# Side-chain recognition at a strand edge of a phosphoesterase

The surface covered on this phosphoesterase consists mainly of a strand near its C-terminus, a neighboring strand and the adjoining loops. It offers backbone hydrogen-bonding groups, nonpolar side chains and several glutamates to a minibinder of 85 residues. All structures here are models, and the effects on binding are estimates that no experiment has tested.

Target sequence: MTRIGLLSDTHSYWDDRYAEYFSECDEIWHAGDICSVALAEKLNEIAPLQAVCGNCDGGDLRRMYPQILRFKCEDADVLIKHIGGYPGHYDRSIAARLYASPPDLFISGHSHILKIQYDPTLSCLHINPGAAGIQGWQQVRTLVRFTVEGKRFENIEVIELGERSASKKGC

Starting binder sequence: VITLKINPLSPDEQIATMTERNGGQTITHTLIVRRRRNGDDDDDVFDIEFTDDVDSSLSSMSADTRERFLRLLRRAFDIIVALLQ

Folding the sequences together gives this model.
Amino acid sequence: MTRIGLLSDTHSYWDDRYAEYFSECDEIWHAGDICSVALAEKLNEIAPLQAVCGNCDGGDLRRMYPQILRFKCEDADVLIKHIGGYPGHYDRSIAARLYASPPDLFISGHSHILKIQYDPTLSCLHINPGAAGIQGWQQVRTLVRFTVEGKRFENIEVIELGERSASKKGC
Amino acid sequence: VITLKINPLSPDEQIATMTERNGGQTITHTLIVRRRRNGDDDDDVFDIEFTDDVDSSLSSMSADTRERFLRLLRRAFDIIVALLQ
């Protein structure tokens, strides 16, 4: 059993609660738009980081992380790509790979909208963890945790970090 | 902070626990969703079971709290349906 902390679209914003909620995870997965090497390094200090670059990631981040990441976790085949779409409407950049070689779990970000769906055509679970950062003021910030055992994805937790905390001043 | 946890109970049954923590106070709501096969129709049917009096709880909530609860309820249901497929 592997315990996963999943987030996306941090856009350089560090929140100490990432460390709080991921402290017992075996791995952390980031679906892109990290935007800060320091943020990636802080996540990796908590647990081994699997990450992809998103559309806003440049410079050293592109040397550190790929645009498409595929790996095994337990017996599960996992594919992560930042701009990936969703079941029935996969992005053109990844659709052919998904249909030719379906993973057990496909993870994307970019939209800042948390969504978990099953694609019965691919026999594939799709997760977009939403956005953990403060960019995109109309959306609730989220983190996701779950466990992987064999090819099963279980014990899914959605953590809403509240309004953009951030109501900086006087909202 | 609001946390939605979804755990398996059986091959056709998932339990959702919605927890809100504010300043040391904790409020928890629990929902069970079970898939049933309808022998007369081809479509799956999903039964929803609340562990508390949902009508009373909704009536006592502020408008903001009620909106968050209904959003979480829909999110929980959508995720459970995905996991039961």
């Amino acid at each position: 059993m592997t315990r996963i902390g999943l987030l996306s679209d941090t856009h350089s914003y560090w929140d100490d609660r990432y460390a709080e909620y991921f402290s017992e995870c075996d791995e952390i997965w980031h679906a892109g738009d990290i935007c800060s090497v320091a943020l990636a390094e802080k996540l990796n200090e908590i647990a081994p980081l699997q990450a992809v670059c998103g559309n806003c990631d440049g410079g050293d981040l592109r040397r550190m992380y790929p645009q498409i990441l595929r790996f095994k976790c337990e017996d599960a085949d996992v594919l992560i790509k930042h701009i990936g779409g969703y079941p029935g409407h996969y992005d053109r950049s990844i659709a052919a790979r998904l249909y030719a070689s379906p993973p057990d779990l496909f993870i994307s970000g970019h939209s800042h909208i948390l969504k978990i769906q099953y694609d019965p055509t691919l026999s594939c679970l799709h997760i977009n963890p939403g956005a953990a950062g403060i960019q995109g003021w109309q959306q609730v910030r989220t983190l996701v945790r779950f466990t992987v055992e064999g090819k099963r994805f279980e014990n899914i937790e959605v953590i809403e970090l509240g309004e953009r905390s951030a109501s900086k001043k006087g909202c | 902070v609001i946390t939605l946890k979804i755990n398996p109970l059986s091959p056709d049954e998932q339990i959702a626990t919605m927890t809100e923590r504010n300043g040391g106070q904790t409020i928890t709501h629990t929902l069970i969703v079970r898939r049933r096969r309808n022998g007369d129709d081809d479509d799956d049917v999903f039964d929803i079971e609340f562990t508390d009096d949902v009508d009373s709880s909704l009536s006592s909530m502020s408008a903001d709290t009620r909106e968050r609860f209904l959003r979480l309820l829909r999110r929980a249901f959508d995720i459970i349906v995905a996991l039961l497929q």

At the start, the binder's first strand pairs with the target through backbone hydrogen bonds from I2, L4 and I6 to target E160, V158 and I156, respectively. Its second helix places R71 and R75 against target E160, I79 against target I116, and L83 against target L125 and I156. Each variant is made from the running best, initially this design, and compared with it. All replacements are in the binder.

1. In the presence of I2V/P8I/R71Y/R75L, predicted binding to the target appears greatly diminished. V2 keeps the backbone bond to target E160, and I8 rests on target E154 as the proline did. On the helix, L75 still touches target L114 and Y71 only grazes the surface, while both salt bridges to E160 disappear. Removing two positive charges beside a carboxylate is a plausible cause, although the four replacements cannot be separated.

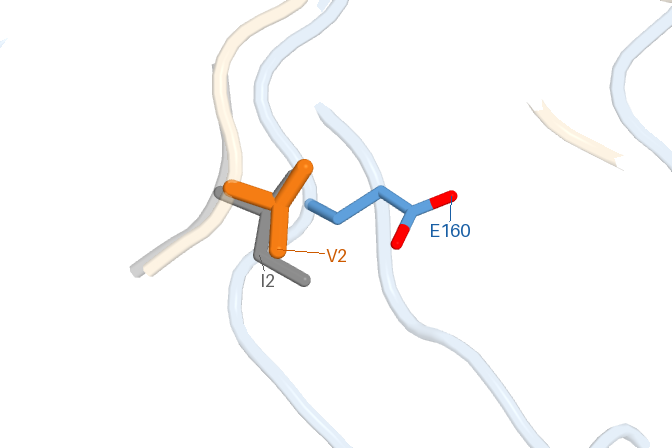
I2V beside target E160, with the old side chain gray, the new one orange and target residues blue. Each close-up shows one of several predicted models, with close polar atoms joined by dashes; the text counts only contacts that most of the models share.

2. In terms of predicted binding, L83F makes the binder far inferior to the running best. Near the end of the second helix, phenylalanine retains the leucine's contacts with target L125 and I156 and also reaches target F153. The contacts alone do not explain the loss; a rigid aromatic ring may fit this nonpolar patch less comfortably than a smaller aliphatic group.

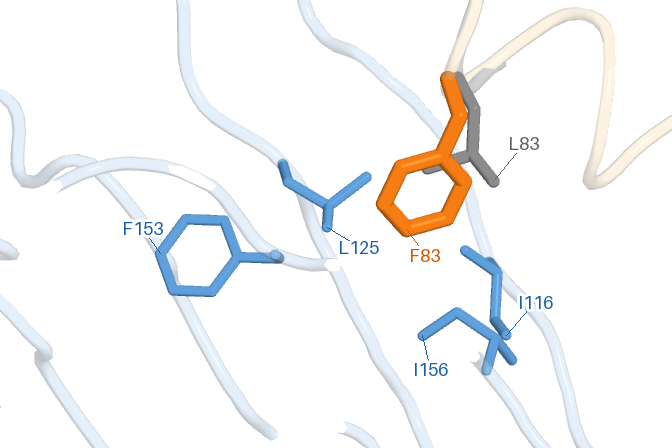
L83F with target I116, L125, F153 and I156.

3. Computed for A82R: much weaker binding to the target. The helix alanine sits against target Q117. Arginine adds a hydrogen bond to that residue but brings its positive charge close to target K115. The first strand gains some contacts, while binder L83 and Q85 lose theirs with target I156 and Y118. Repulsion and bulk probably unsettle the end of the helix.

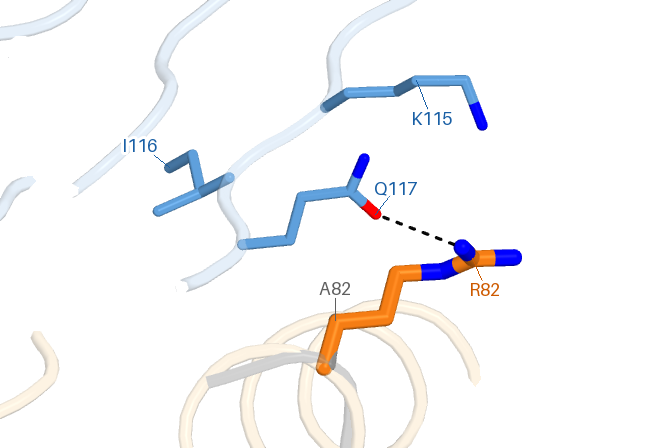
A82R with target K115, I116 and Q117, the old binder superimposed on the new pose.

4. With R71K, modeled binding to the target appears essentially unaffected. The arginine's salt bridge to target E160 is lost, and the lysine finds no lasting partner. This particular ion pair therefore seems dispensable, perhaps because binder R75 also serves E160 and lysine preserves the helix's charge. The starting design remains the running best.

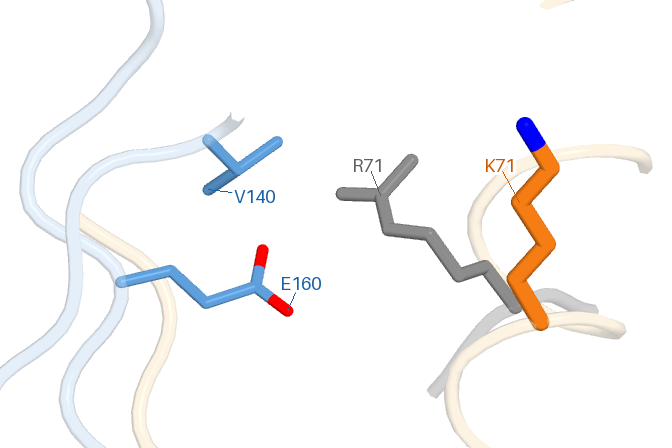
R71K with target V140 and E160.

5. As a partner for the target, the R71N variant is predicted to be inferior to the running best. Like lysine, asparagine gives up the bridge to target E160 and makes no persistent contact, so the contacts do not distinguish the two. The difference may lie in longer-range attraction to an acidic surface, or in asparagine's poorer suitability for a helix.

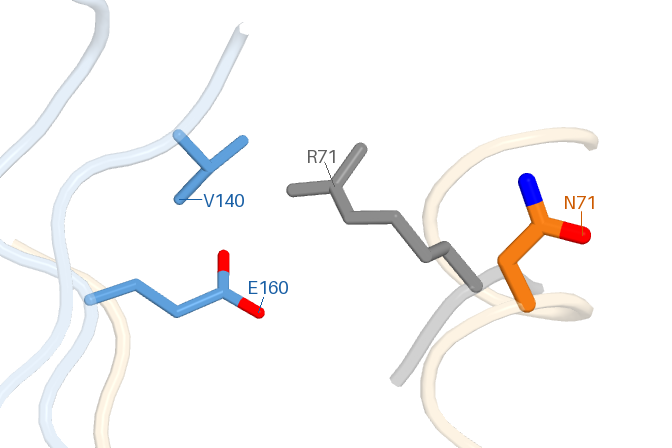
R71N with target V140 and E160.

6. Computed for L4M/L72V/D78R/L83E: much weaker binding. The model cannot place this variant reliably, so its new contacts are unknown. Binder L4 belonged to the paired strand, L72 and D78 only brushed the target, and L83 lay on target L125 and I156. A carboxylate would suit that nonpolar patch poorly, but any of the four replacements may contribute.

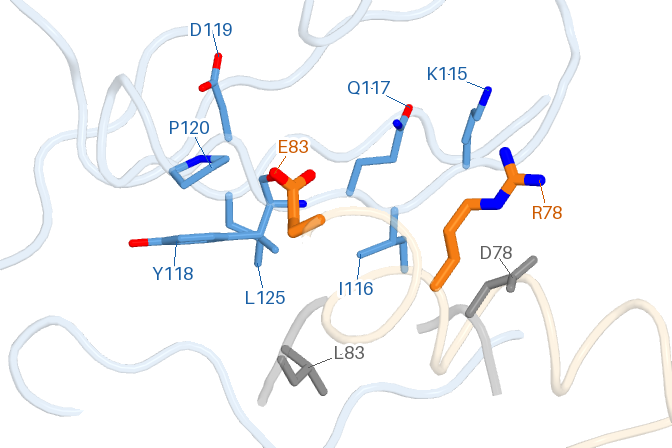
L83E and D78R, with the variant superimposed on the earlier pose, near target K115, I116, Q117, Y118, D119, P120 and L125.

7. In the presence of P8A/R71K/L72I/L83K, predicted binding appears sharply diminished. Again no dependable arrangement of the complex emerges. R71K was tolerated alone, which directs suspicion to the other replacements. P8A alters a residue that rested on target E154, L72I puts a β-branched residue in the helix, and L83K introduces a charge at the nonpolar patch. The last parallels L83E, though neither is tested alone.

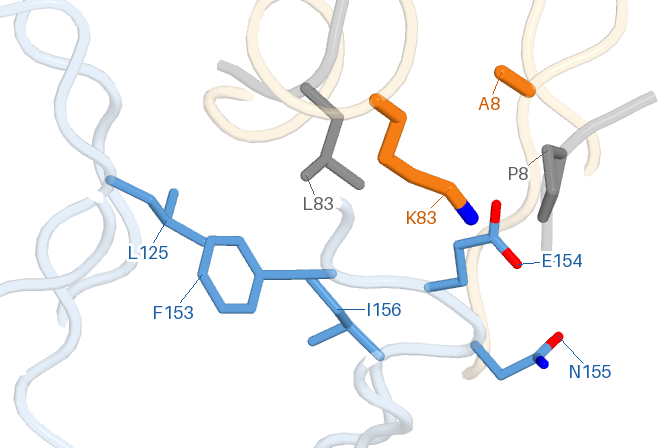
L83K and P8A with target L125, F153, E154, N155 and I156.

8. In terms of modeled binding, T3I makes the binder superior to the running best. Threonine, in the first strand, only skims target E157, V158 and I159, whereas isoleucine packs against I159. It keeps the β-branching that favors a strand and exchanges a hydroxyl for more hydrocarbon, which probably covers the target isoleucine better. T3I is carried forward.

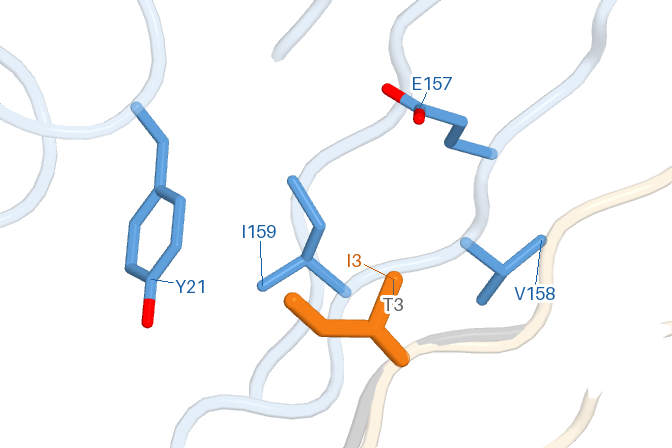
T3I with target Y21, E157, V158 and I159.

9. Computed for S56E: practically unaltered binding. Neither serine nor glutamate at this position in the first helix makes sustained contact with the target. The added charge apparently lies too far away to matter, and the replacement is not retained.

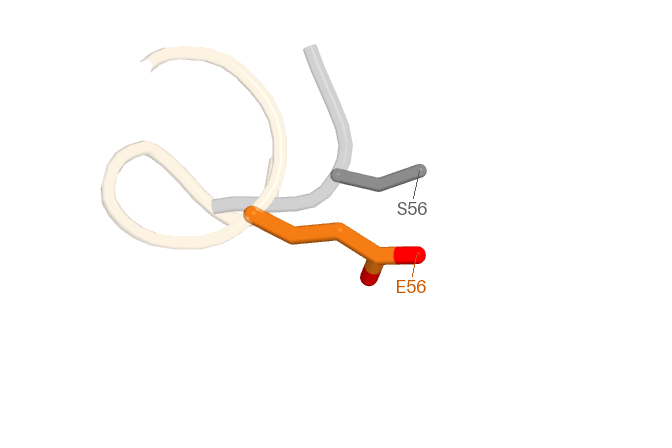
S56E, with no target residue close enough to be drawn.

10. With H29L/D64R/R75K/A82S, predicted binding appears enhanced. Position 29, in the third strand, stays out of contact. On the second helix, R64 forms a salt bridge to target E163 where aspartate had no partner. K75 trades the arginine's contacts with target E160 and L114 for a hydrogen bond to the L114 backbone. S82 keeps the contact with target Q117 and adds a hydrogen bond to the backbone of target Y118. Elsewhere, binder V1 settles on target Y21 and L161, and L4 on target V158, while N7 loses its bond to target N155 and L83 leaves target I156. Better charge matching and the new backbone partners may both help, but no replacement can be credited individually. All four join T3I in the running best.

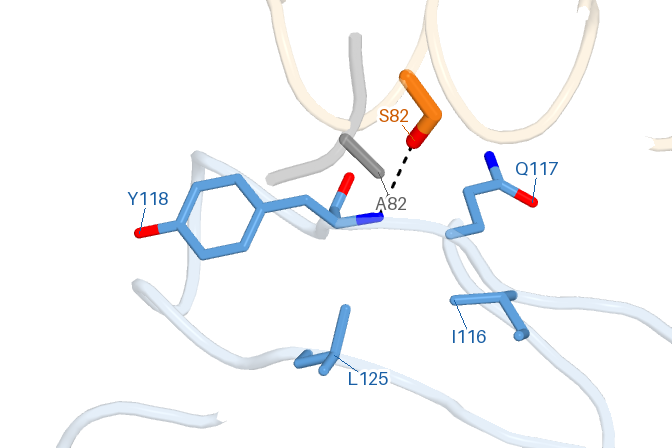
A82S with target I116, Q117, Y118 and L125.

11. For binding the target, the I6Q variant is expected to be far inferior to the running best. The backbone hydrogen bond to target I156 survives, so the contacts offer no explanation. A polar amide replacing a nonpolar, β-branched side chain may destabilize the strand or its packing within the binder.

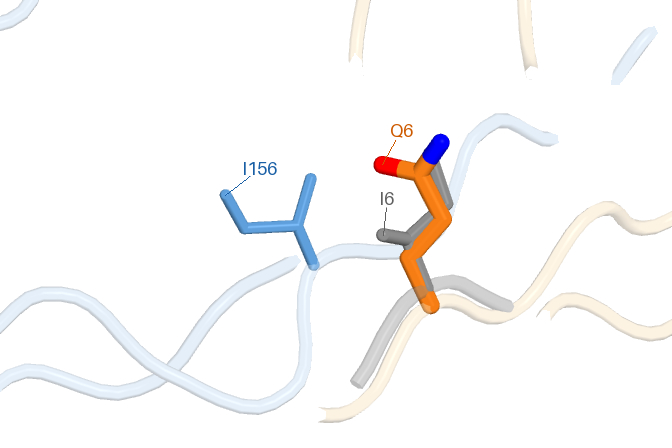
I6Q beside target I156.

12. Computed for I6L/N7L/I79M/Q85H: weaker binding. L6 keeps the backbone bond and adds side-chain contact with target I156, while L7, like the asparagine, hardly meets target N155. On the helix, M79 reaches target L114 as well as I116, and the terminal H85 rests on target P120 as glutamine did. Binder V1 loses target L161. The added contacts bring no net benefit, possibly because two isoleucines give way to side chains of different shape.

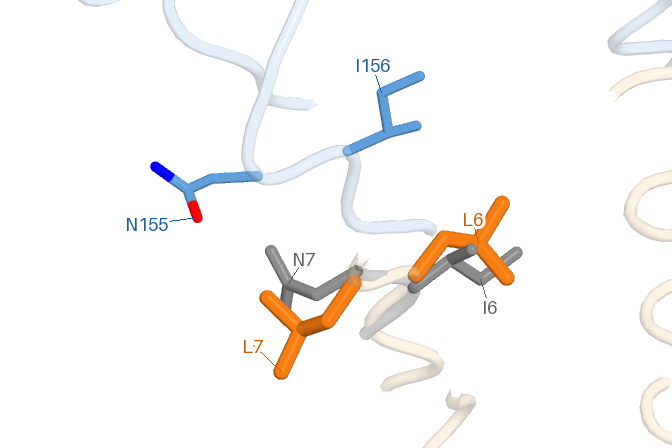
I6L and N7L with target N155 and I156.

13. In the presence of D52E, modeled binding appears about the same. This loop position has no stable contact with the target before or after, and the replacement preserves its charge. The running best is unchanged.

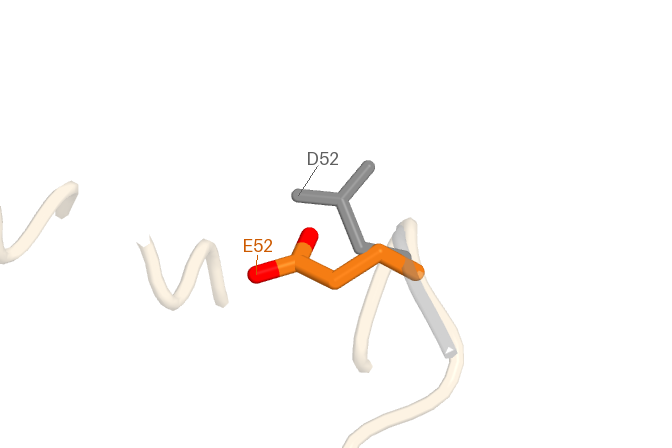
D52E, with no target residue within drawing range.

14. In terms of predicted binding, I3Q/K75D/S82N/L83E leaves the binder far inferior to the running best. Its position on the target becomes uncertain. The replacements remove the isoleucine lying on target Y21 and I159, the lysine and serine bonded to the backbone of target L114 and Y118, and a leucine that by now only grazes target L125. They also add two negative charges near an acidic surface. Several of these effects may combine.

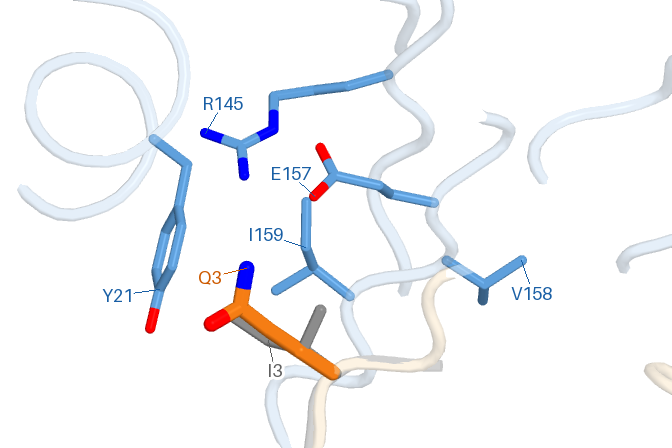
I3Q with target Y21, R145, E157, V158 and I159.

15. Computed for V1L/K5Y/R68D/S82Q: much weaker binding. The binder shifts on the target. At its N-terminus, L1 keeps target Y21 but loses L161. Y5 still lies on target E157 without the lysine's salt bridge, and helix residue D68 forfeits the arginine's bridge to target E160. Q82 loses the serine's contacts with target Q117 and Y118. Binder K75 switches from the target L114 backbone to E160, and I6 and P8 gain packing on target I156. These gains apparently fail to offset the lost interactions.

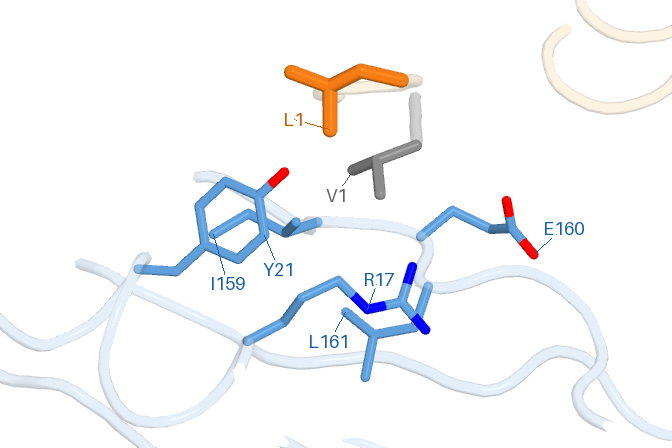
V1L with target R17, Y21, I159, E160 and L161.

The best design overall is variant 10, which carries T3I/H29L/D64R/R75K/A82S. It is predicted to bind better than the starting design, and its interface is modeled with confidence.

Final binder sequence: VIILKINPLSPDEQIATMTERNGGQTITLTLIVRRRRNGDDDDDVFDIEFTDDVDSSLSSMSARTRERFLRLLRKAFDIIVSLLQ

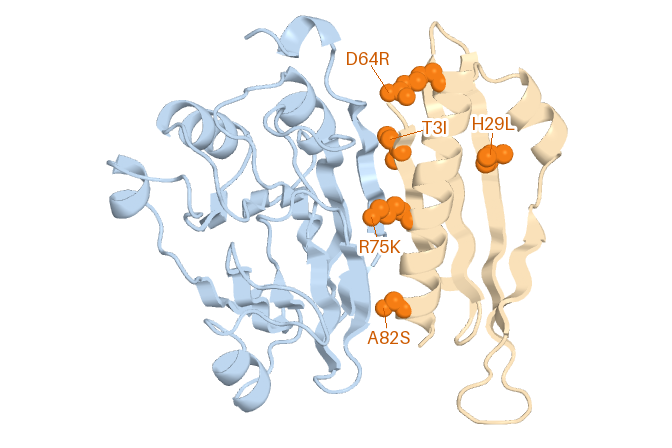
The final complex, with the target pale blue, the binder pale orange and side chains that differ from the start as orange spheres.

The predictions favor a binder that pairs with target I156, V158 and E160 through the backbone at positions 6, 4 and 2. Nonpolar side chains support this pairing, with V1 on target Y21 and L161, isoleucine at 6, and isoleucine at 3 on target Y21 and I159, the only gain traced to a single replacement. Positive side chains complement the target's glutamates: K5 meets E157, R68 meets E160, and R64 and R71 meet E163. Farther along the helix, the favored design has K75 and a small S82 bonding to the target backbone, I79 on target I116, and Q85 on target P120.

On the evidence of single replacements, the models disfavor glutamine at 6, asparagine at 71, arginine at 82 and phenylalanine at 83. Combined replacements also argue, less directly, against a charge at 83 and acidic residues at 68 or 75. Additional contacts alone do not ensure better predicted binding to this surface.